Interviewer: What is the target here?

Designer: A metallophosphoesterase of the calcineurin superfamily, from Alkaliphilus. The stretch modelled may be only one domain of it. Target sequence: MKNIIKKWMYLLLDKPLIPEELMEAKGPLLLHISDTPMEVYSFIYKLVNLINPQYIVHTGDIVDNIKLENFKNRLADYQTNLEKFVDKIEKIHRGEIYYVIGNHDKMKSVQGVTKKGTILYEGKINIEGKTFYLRHNYRRVETKADYYLYGHRFEPKHKKIRSQQLLNGILNINVIDLSTGLIYQIDYPMATNQFRKMERGRIGF

Interviewer: And the site?

Designer: One patch runs from M23 to K26, at a helix end with acidic E24. Beside it lie N49, L50 and N52, then the D14 to P16 loop, with R94 at the edge. The binder is a nanobody, numbered straight along its chain. Starting binder sequence: QVQLQESGGGLVQAGGSLRLSCAASGSSISKSRLGWYRQAPGKQREFVAISRVRGTYYAGSVKGRFTISRDNAKNTVYLQMNSLEPEDTAVYYCNVGNWFGNYWGQGTQVTVSA

In silico complex, binder last:
């Protein structure tokens, strides 16, 4: 009710709807995003400025309004928008950033534009004494990690399996307070899924 | 739009004190997130102190020795550094974040000699 009215006002003002508790979080913070169409980049920049995360993890499909796997003739458009995002995000973000390569990304393009990002197809990393498994499209793996960050499809949704926290970055933005383990979930702008132009036949979308 | 100027750095003997200042111009800091960060040569930048609206947080290595504070009337944030140690040697950066942006100072050098 009141949150719906706030959401409408924030969309009109191009302003993230932030849980008030996040503004008082201890940190360091990790920001998890995925499958970002160019239309949400400005929203992401404002969020990064507001919360000042120490870590950003993008779990793939950085220019998601361009389905590069299916439309390879769009490489120049992909490259232009990739440069815009990476140049801007790395200018405002003073911490570490990780790029997982999605099915609509091109590794060599990301390598050519990032100045400080860590790039991977998938793998386990250590951040602040916690382990993160990163992959664009979720698949069951036998590795033991505290967190599993992914995107690509709407399933599986966020859940905890034993001691492992699964977080899906296409559903919403996930912000983790690495000192407390608290997780704050922030909605993408209302029309984000329309801009993603989801592929036919995917299970869960 | 917000400009930040750090001052108060310098050379100090171990056990001494310094007070860093960060004067902001262009916008009020009264409802902003305020922070101090530092970067030693060859190391990544680390957080030192953060002042939010309600809470104040310190890195474990400085807790009890450093105090962040703000003076809204002077639009200035401070870092009082006591009982300085050689491992506190770094460039110290002021950070101010609000809805309009995330602003950083140019940095001020602090050198603590044995």
């Amino acid at each position: 009710m009141k949150n719906i009215i706030k959401k409408w006002m924030y969309l009109l003002l191009d302003k993230p709807l932030i849980p008030e508790e996040l503004m008082e979080a201890k940190g360091p913070l990790l920001l998890h995003i995925s499958d970002t169409p160019m239309e949400v980049y400005s929203f992401i920049y404002k969020l990064v400025n507001l919360i000042n995360p120490q870590y950003i993890v993008h779990t793939g499909d950085i220019v998601d309004n361009i389905k590069l796997e299916n439309f390879k003739n769009r490489l120049a458009d992909y490259q232009t928008n990739l440069e815009k995002f990476v140049d801007k995000i790395e200018k405002i973000h003073r911490g570490e950033i990780y790029y997982v390569i999605g099915n609509h990304d091109k590794m060599k393009s990301v390598q050519g534009v990032t100045k400080k990002g860590t790039i991977l197809y998938e793998g386990k990393i250590n951040i602040e004494g916690k382990t993160f498994y990163l992959r664009h499209n979720y698949r069951r793996v036998e590795t033991k990690a505290d967190y599993y960050l992914y995107g690509h499809r709407f399933e599986p949704k966020h859940k905890k399996i034993r001691s492992q926290q699964l977080l899906n970055g296409i559903l919403n933005i996930n912000v983790i307070d690495l000192s407390t383990g608290l997780i704050y979930q922030i909605d993408y702008p209302m029309a984000t899924n329309q801009f993603r132009k989801m592929e036919r036949g995917r299970i869960g979308f | 739009q917000v400009q930040l100027q750090e001052s108060g750095g310098g050379l100090v003997q171990a056990g001494g004190s310094l007070r860093l200042s960060c004067a902001a111009s262009g916008s009020s800091i009264s409802k902003s997130r305020l922070g101090w960060y530092r970067q030693a040569p060859g190391k990544q930048r680390e957080f030192v102190a953060i002042s939010r609206v309600r809470g104040t947080y310190y890195a474990g290595s400085v807790k009890g020795r450093f105090t962040i504070s703000r003076d809204n009337a002077k639009n200035t944030v401070y870092l009082q550094m006591n009982s300085l140690e050689p491992e506190d040697t770094a460039v110290y950066y002021c950070n101010v974040g609000n809805w309009f942006g995330n602003y950083w100072g140019q940095g001020t050098q602090v050198t603590v000699s044995a």

Interviewer: How does that starting parent hold on, and how solid is the evidence?

Designer: Its R52, V53, R54, G55 and Y57 work around the target's E24, R33 and N102 reach N49 and N52, and W99 covers the loop and L50. All of this, contacts and binding effects alike, is computed by a structure prediction model; no laboratory test stands behind it.

Interviewer: Round one is G55K+N98Y. G55 makes a backbone hydrogen bond to the target's E24, and N98 only grazes N49 and L50. Would the pair hurt how this binder sticks to the target?

Designer: No, it's predicted to help, so both edits carry forward. K55 keeps the backbone bond and Y98 still only grazes. Y37 loses its bond to the target's N52, and W99 its packing on P16, so the contacts don't explain the gain.

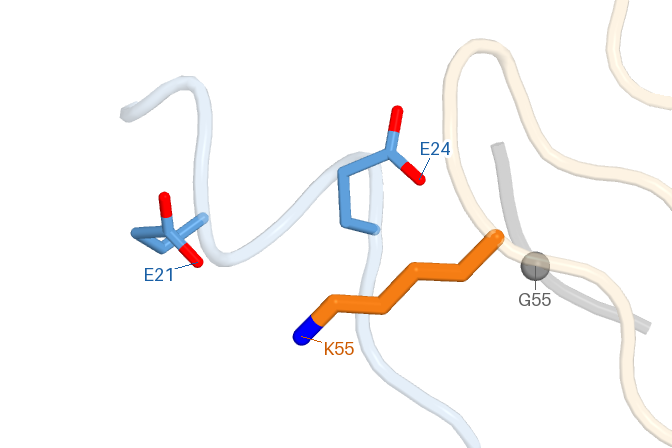
G55K beside the target's E21 and E24, with the old side chain gray, the new one orange and the target's residues blue. The close-ups each come from a single predicted structure, whose polar contacts are dashed; a bond that most other predictions lack is treated as absent in the text.

Interviewer: Round two is Y98N, which restores the starting residue. Y98 has only that light touch on N49 and L50. Does it leave the binding affinity intact?

Designer: No, predicted affinity increases, and N98 goes forward. Its backbone now bonds to the backbone of the target's L50, and W99 also packs on F43. The smaller side chain may suit this spot better. The new parent is simply the start plus G55K, so the improvement so far traces to that edit.

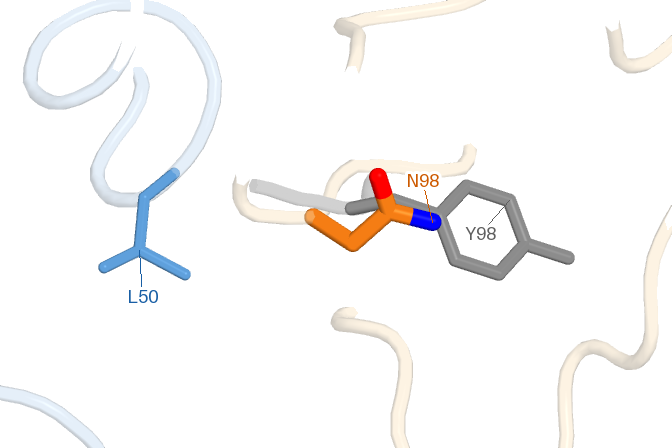
Y98N beside the target's L50.

Interviewer: Round three is R52D+Y57W. R52 packs on the target's E24 and its side chain bonds to the backbone of A25. Y57 bonds through its side chain to E24's backbone and packs on A25 and K26. What is the binding consequence?

Designer: Strongly reduced binding, by prediction; the parent stays. The model no longer settles on a trustworthy placement, so there are no new contacts to read. Swapping a positive charge for a negative one near E24 probably hurts, but the two edits can't be separated.

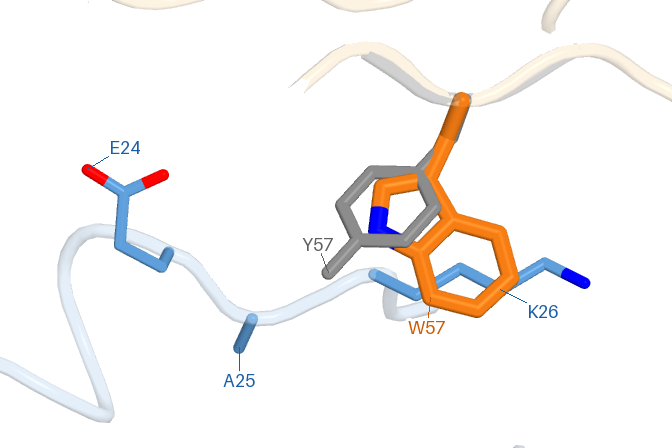
Y57W laid onto the earlier design's pose, near the target's E24, A25 and K26.

Interviewer: Round four, Y57K+N102S. Y57 has the contacts you just heard, while N102 packs on the target's N49 and bonds to N52. Briefly, what happens to binding?

Designer: It's badly impaired in the model, and the parent stays. Again the placement is too uncertain to interpret. Lysine lacks tyrosine's aromatic ring and brings a positive charge close to K26, a plausible problem, though N102S may share the blame.

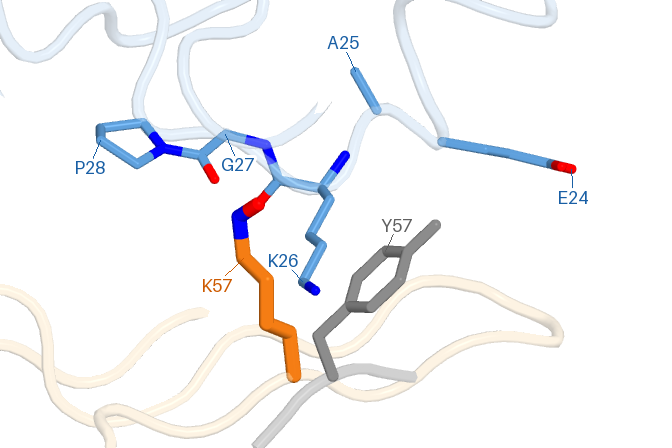
Y57K near the target's E24, A25, K26, G27 and P28.

Interviewer: Round five, Y57T+G101I. Y57 is still that anchor beside E24, A25 and K26, and G101 merely brushes N49. What does this do to the interaction?

Designer: It loosens it greatly, according to the prediction, so the parent is unchanged. No dependable binding arrangement emerges. Threonine is much smaller than tyrosine and could hardly cover the same surface, but bulky I101 arrives at the same time.

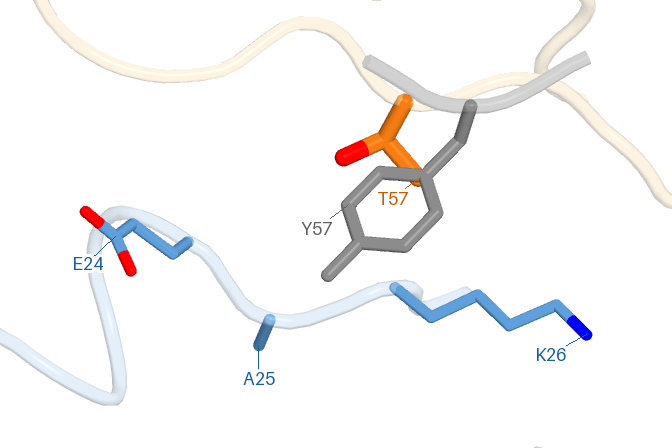
Y57T near the target's E24, A25 and K26.

Interviewer: Round six is N98G alone. N98 holds that backbone-to-backbone bond with the target's L50. Would losing the side chain hurt?

Designer: No, likely no real effect, and the parent is kept. G98 just grazes N49 and L50, R33 drops its bond to L50's backbone, and W99 leaves F43. Evidently the model doesn't depend heavily on those contacts.

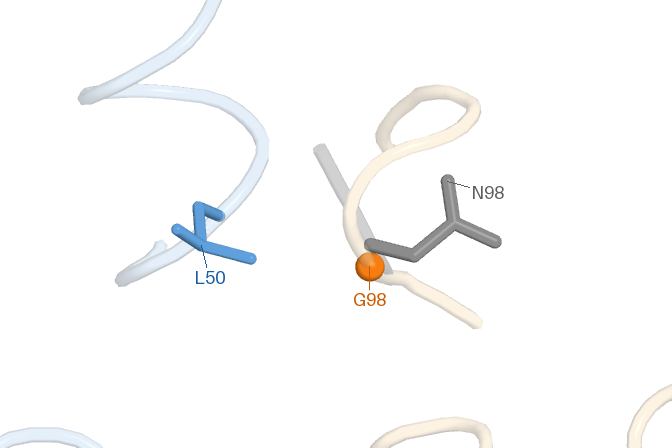
N98G beside the target's L50.

Interviewer: Round seven, R33Y. R33's side chain bonds to the backbones of the target's N49 and L50, and it packs on N52. Is affinity left intact?

Designer: No, it's expected to drop, and the edit isn't adopted. Y33 still packs on N52 but gives up both backbone bonds. N95 and N102 pick up bonds to N52 and to N49's backbone, while V53 loses its bond to E24. Tyrosine has fewer polar groups than arginine, which may be the cost here.

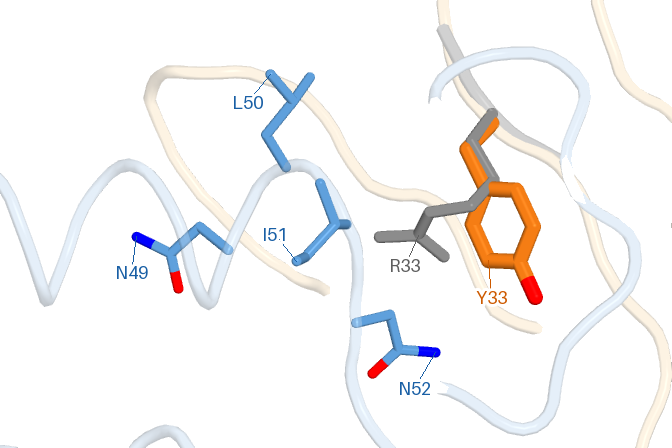
R33Y near the target's N49, L50, I51 and N52.

Interviewer: Round eight, R33K+R52Y. R33 has those same bonds, and R52 still works on E24 and A25. Can you summarise the consequence?

Designer: Markedly reduced binding, as modelled; the parent stands. The pose can't be trusted, so contacts say little. K33 keeps its charge, but Y52 loses the positive charge near E24, which is a likely weakness. The edits weren't separated.

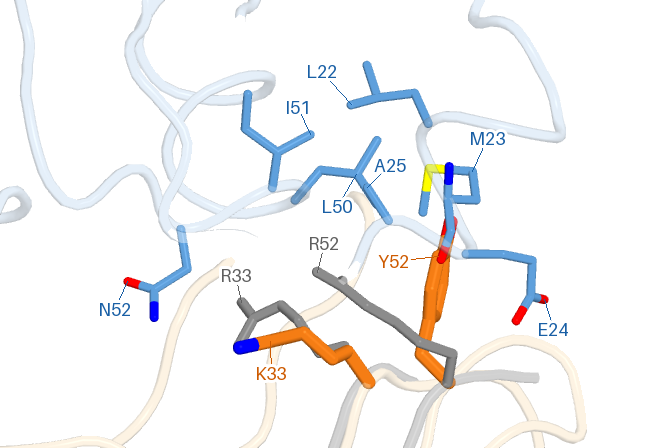
R33K+R52Y laid onto the earlier design's pose, near the target's L22 to A25 and L50 to N52.

Interviewer: Round nine, Y57Q+F100H. Y57 is the anchor as before, and F100 lightly touches N49. Binding, briefly?

Designer: Severely impaired, the model says, and neither edit is kept. The complex isn't placed with confidence. Glutamine is polar but has no aromatic ring to lay against A25 and K26, a possible reason, with F100H as a confounder.

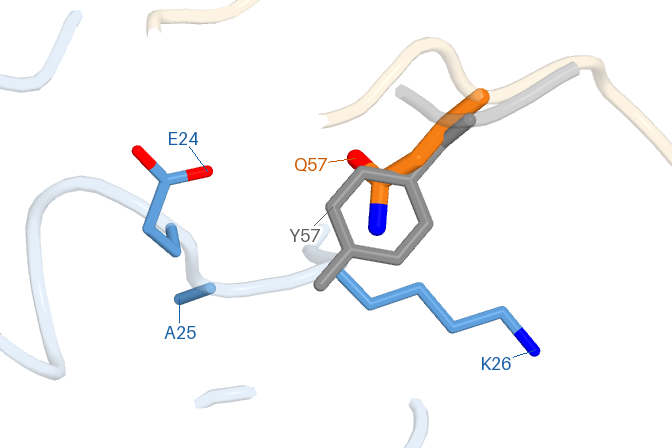
Y57Q near the target's E24, A25 and K26.

Interviewer: Round ten, R52S+N95K. R52 packs on E24 and bonds to A25's backbone; N95 scarcely meets N52. What does the pair do to the interaction?

Designer: The prediction has it loosening a great deal, so the parent remains. No reliable pose comes back. Serine is short and uncharged, so it probably can't replace R52 beside E24, though N95K could contribute.

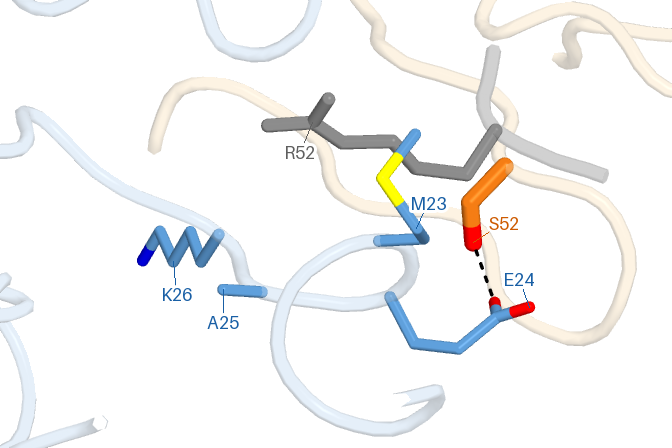
R52S near the target's M23, E24, A25 and K26.

Interviewer: Round eleven brings back R33Y, now as R33Y+L34G. R33 has its bonds to N49 and L50, while L34 has no steady contact with the target. Would this hurt?

Designer: No, it should help, on the model's reckoning, and both edits join the parent. Y33 packs on the target's L50, I51 and N52. R52 moves its bond to K26's backbone and leaves E24. Since R33Y alone fared worse against this same parent, L34G makes the difference in that setting. Perhaps the small glycine gives the tyrosine room.

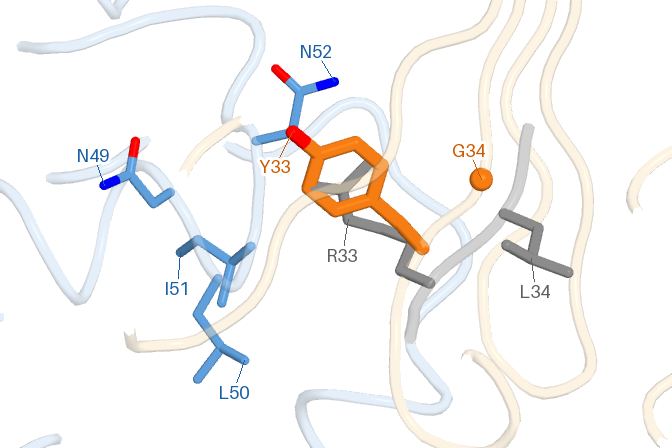
R33Y+L34G near the target's N49, L50, I51 and N52.

Interviewer: Round twelve, K31F+K55R. K31 barely reaches the target's M23, and K55 packs on A25 and K26. Is affinity intact?

Designer: No, it's predicted to rise, so both edits carry forward. F31 has no steady contact, while R55 makes a backbone bond to E24. R52 returns to E24 and A25's backbone, and Y33's side chain bonds to N49's backbone. Y37 lets go of N52 and R94. This round can't divide the credit.

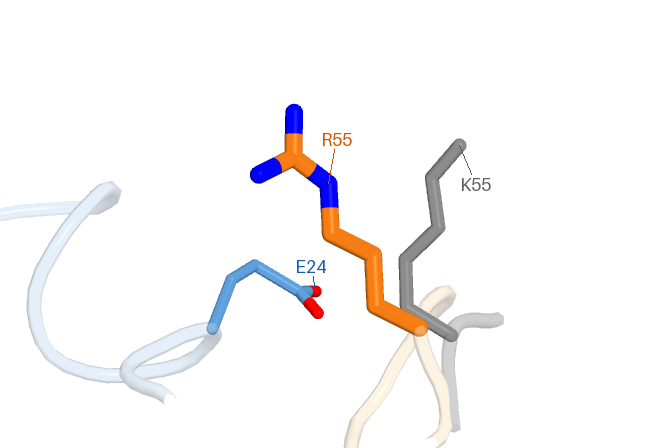
K55R beside the target's E24, with the old binder laid onto the new pose.

Interviewer: Round thirteen is F31K, undoing half of that. F31 touches nothing steadily. What is the consequence?

Designer: Reduced binding, by prediction, and F31 stays. K31 grazes M23, Y37 regains N52 and R94, but R52 loses E24 and A25, and Y33 loses its bond to N49. So F31 matters in this parent, perhaps indirectly; its own contacts don't show why.

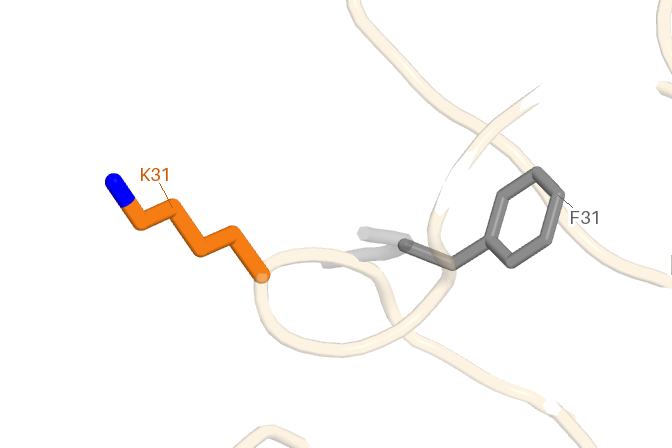
F31K with the old binder laid onto the new pose, where no target residue is close enough to be drawn.

Interviewer: Round fourteen, R55G. R55 has its backbone bond to E24. Removing the side chain: what happens to binding?

Designer: No real effect is predicted, and the parent keeps R55. The pose shifts: G55 only skims K26, and R52 and R54 lose bonds, while S32 bonds to L50's backbone and Y37 to N52. The new contacts may offset the lost ones.

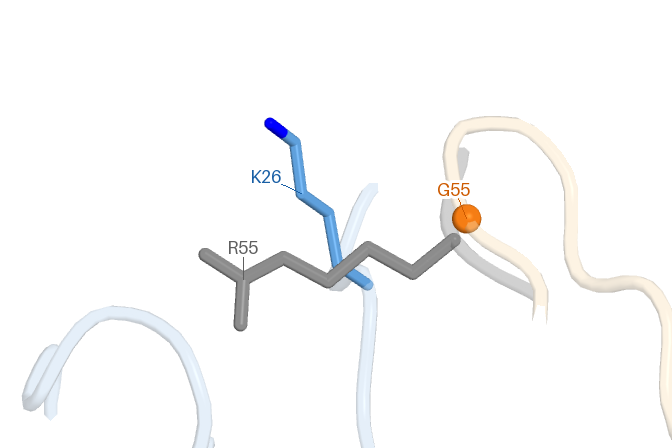
R55G beside the target's K26, with the old binder laid onto the new pose.

Interviewer: Round fifteen, R55S+W99F. W99's side chain bonds to D14's backbone and packs on D14, K15, P16, F43, K46, L47 and L50. What does this do to the interaction?

Designer: It loosens it sharply in the model; the parent is unchanged. S55 bonds to the backbones of E24 and A25, but F99 packs only on K15, P16 and K46. Phenylalanine is smaller and can't make tryptophan's hydrogen bond. As R55G was harmless, W99F is the likelier culprit, though serine isn't glycine.

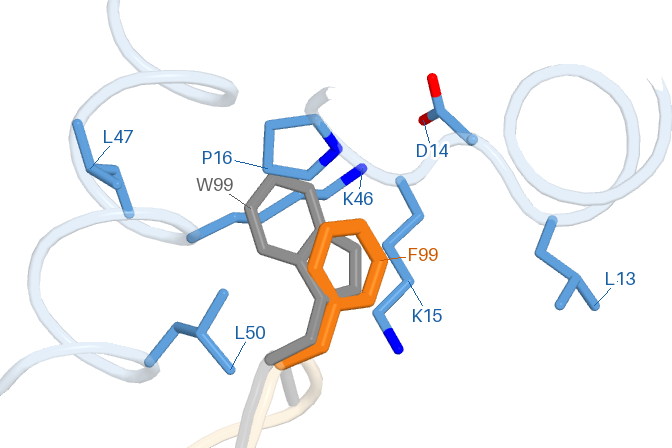
W99F near the target's L13 to P16, K46, L47 and L50.

Interviewer: Round sixteen, F100Y+N102S. F100 hardly touches N49. N102 packs on N49 and bonds to N52 and to I92's backbone. Would this hurt?

Designer: No, probably no real change, going by the prediction, and the parent stays. Y100 grazes K15 and N49. S102 still packs on N49 but loses both bonds, while Y37 gains one to N52, which may partly compensate.

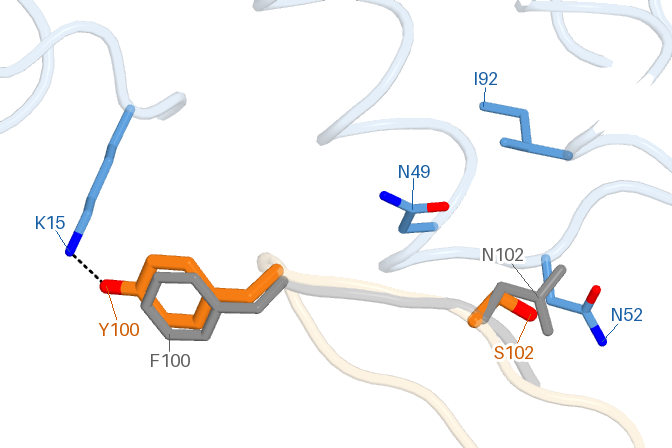
F100Y+N102S near the target's K15, N49, N52 and I92.

Interviewer: Which design ends up on top?

Designer: The parent from round twelve: the start plus K31F, R33Y, L34G and G55R, predicted to bind far better than the start. Final binder sequence: QVQLQESGGGLVQAGGSLRLSCAASGSSISFSYGGWYRQAPGKQREFVAISRVRRTYYAGSVKGRFTISRDNAKNTVYLQMNSLEPEDTAVYYCNVGNWFGNYWGQGTQVTVSA

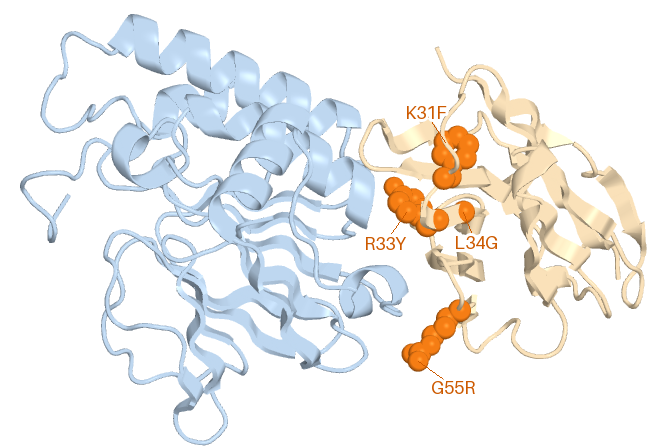
The whole final complex, with the target pale blue, the binder pale orange and the side chains that differ from the start as orange spheres.

Interviewer: So what does this target want from a binder?

Designer: The predictions favor a large aromatic at 99, specifically tryptophan, over the D14 to P16 loop and L50. They favor arginine at 52 beside acidic E24, and tyrosine at 57 against A25 and K26. Every replacement tried at 52 or 57 did far worse, even tryptophan at 57, but always alongside another edit.

Interviewer: And the remaining positions?

Designer: Tyrosine at 33 looks good only with glycine at 34. Phenylalanine at 31 beats lysine in the final setting, for reasons the contacts leave open. At 55, lysine helped early, yet glycine later matched arginine, so that side chain seems negotiable. Position 98 accepts asparagine or glycine better than tyrosine, and 102 appears to tolerate serine, at least with Y100.

Interviewer: What should a designer avoid?

Designer: Putting a negative charge beside E24, shrinking W99, or trading away R52 or Y57 without testing each change alone.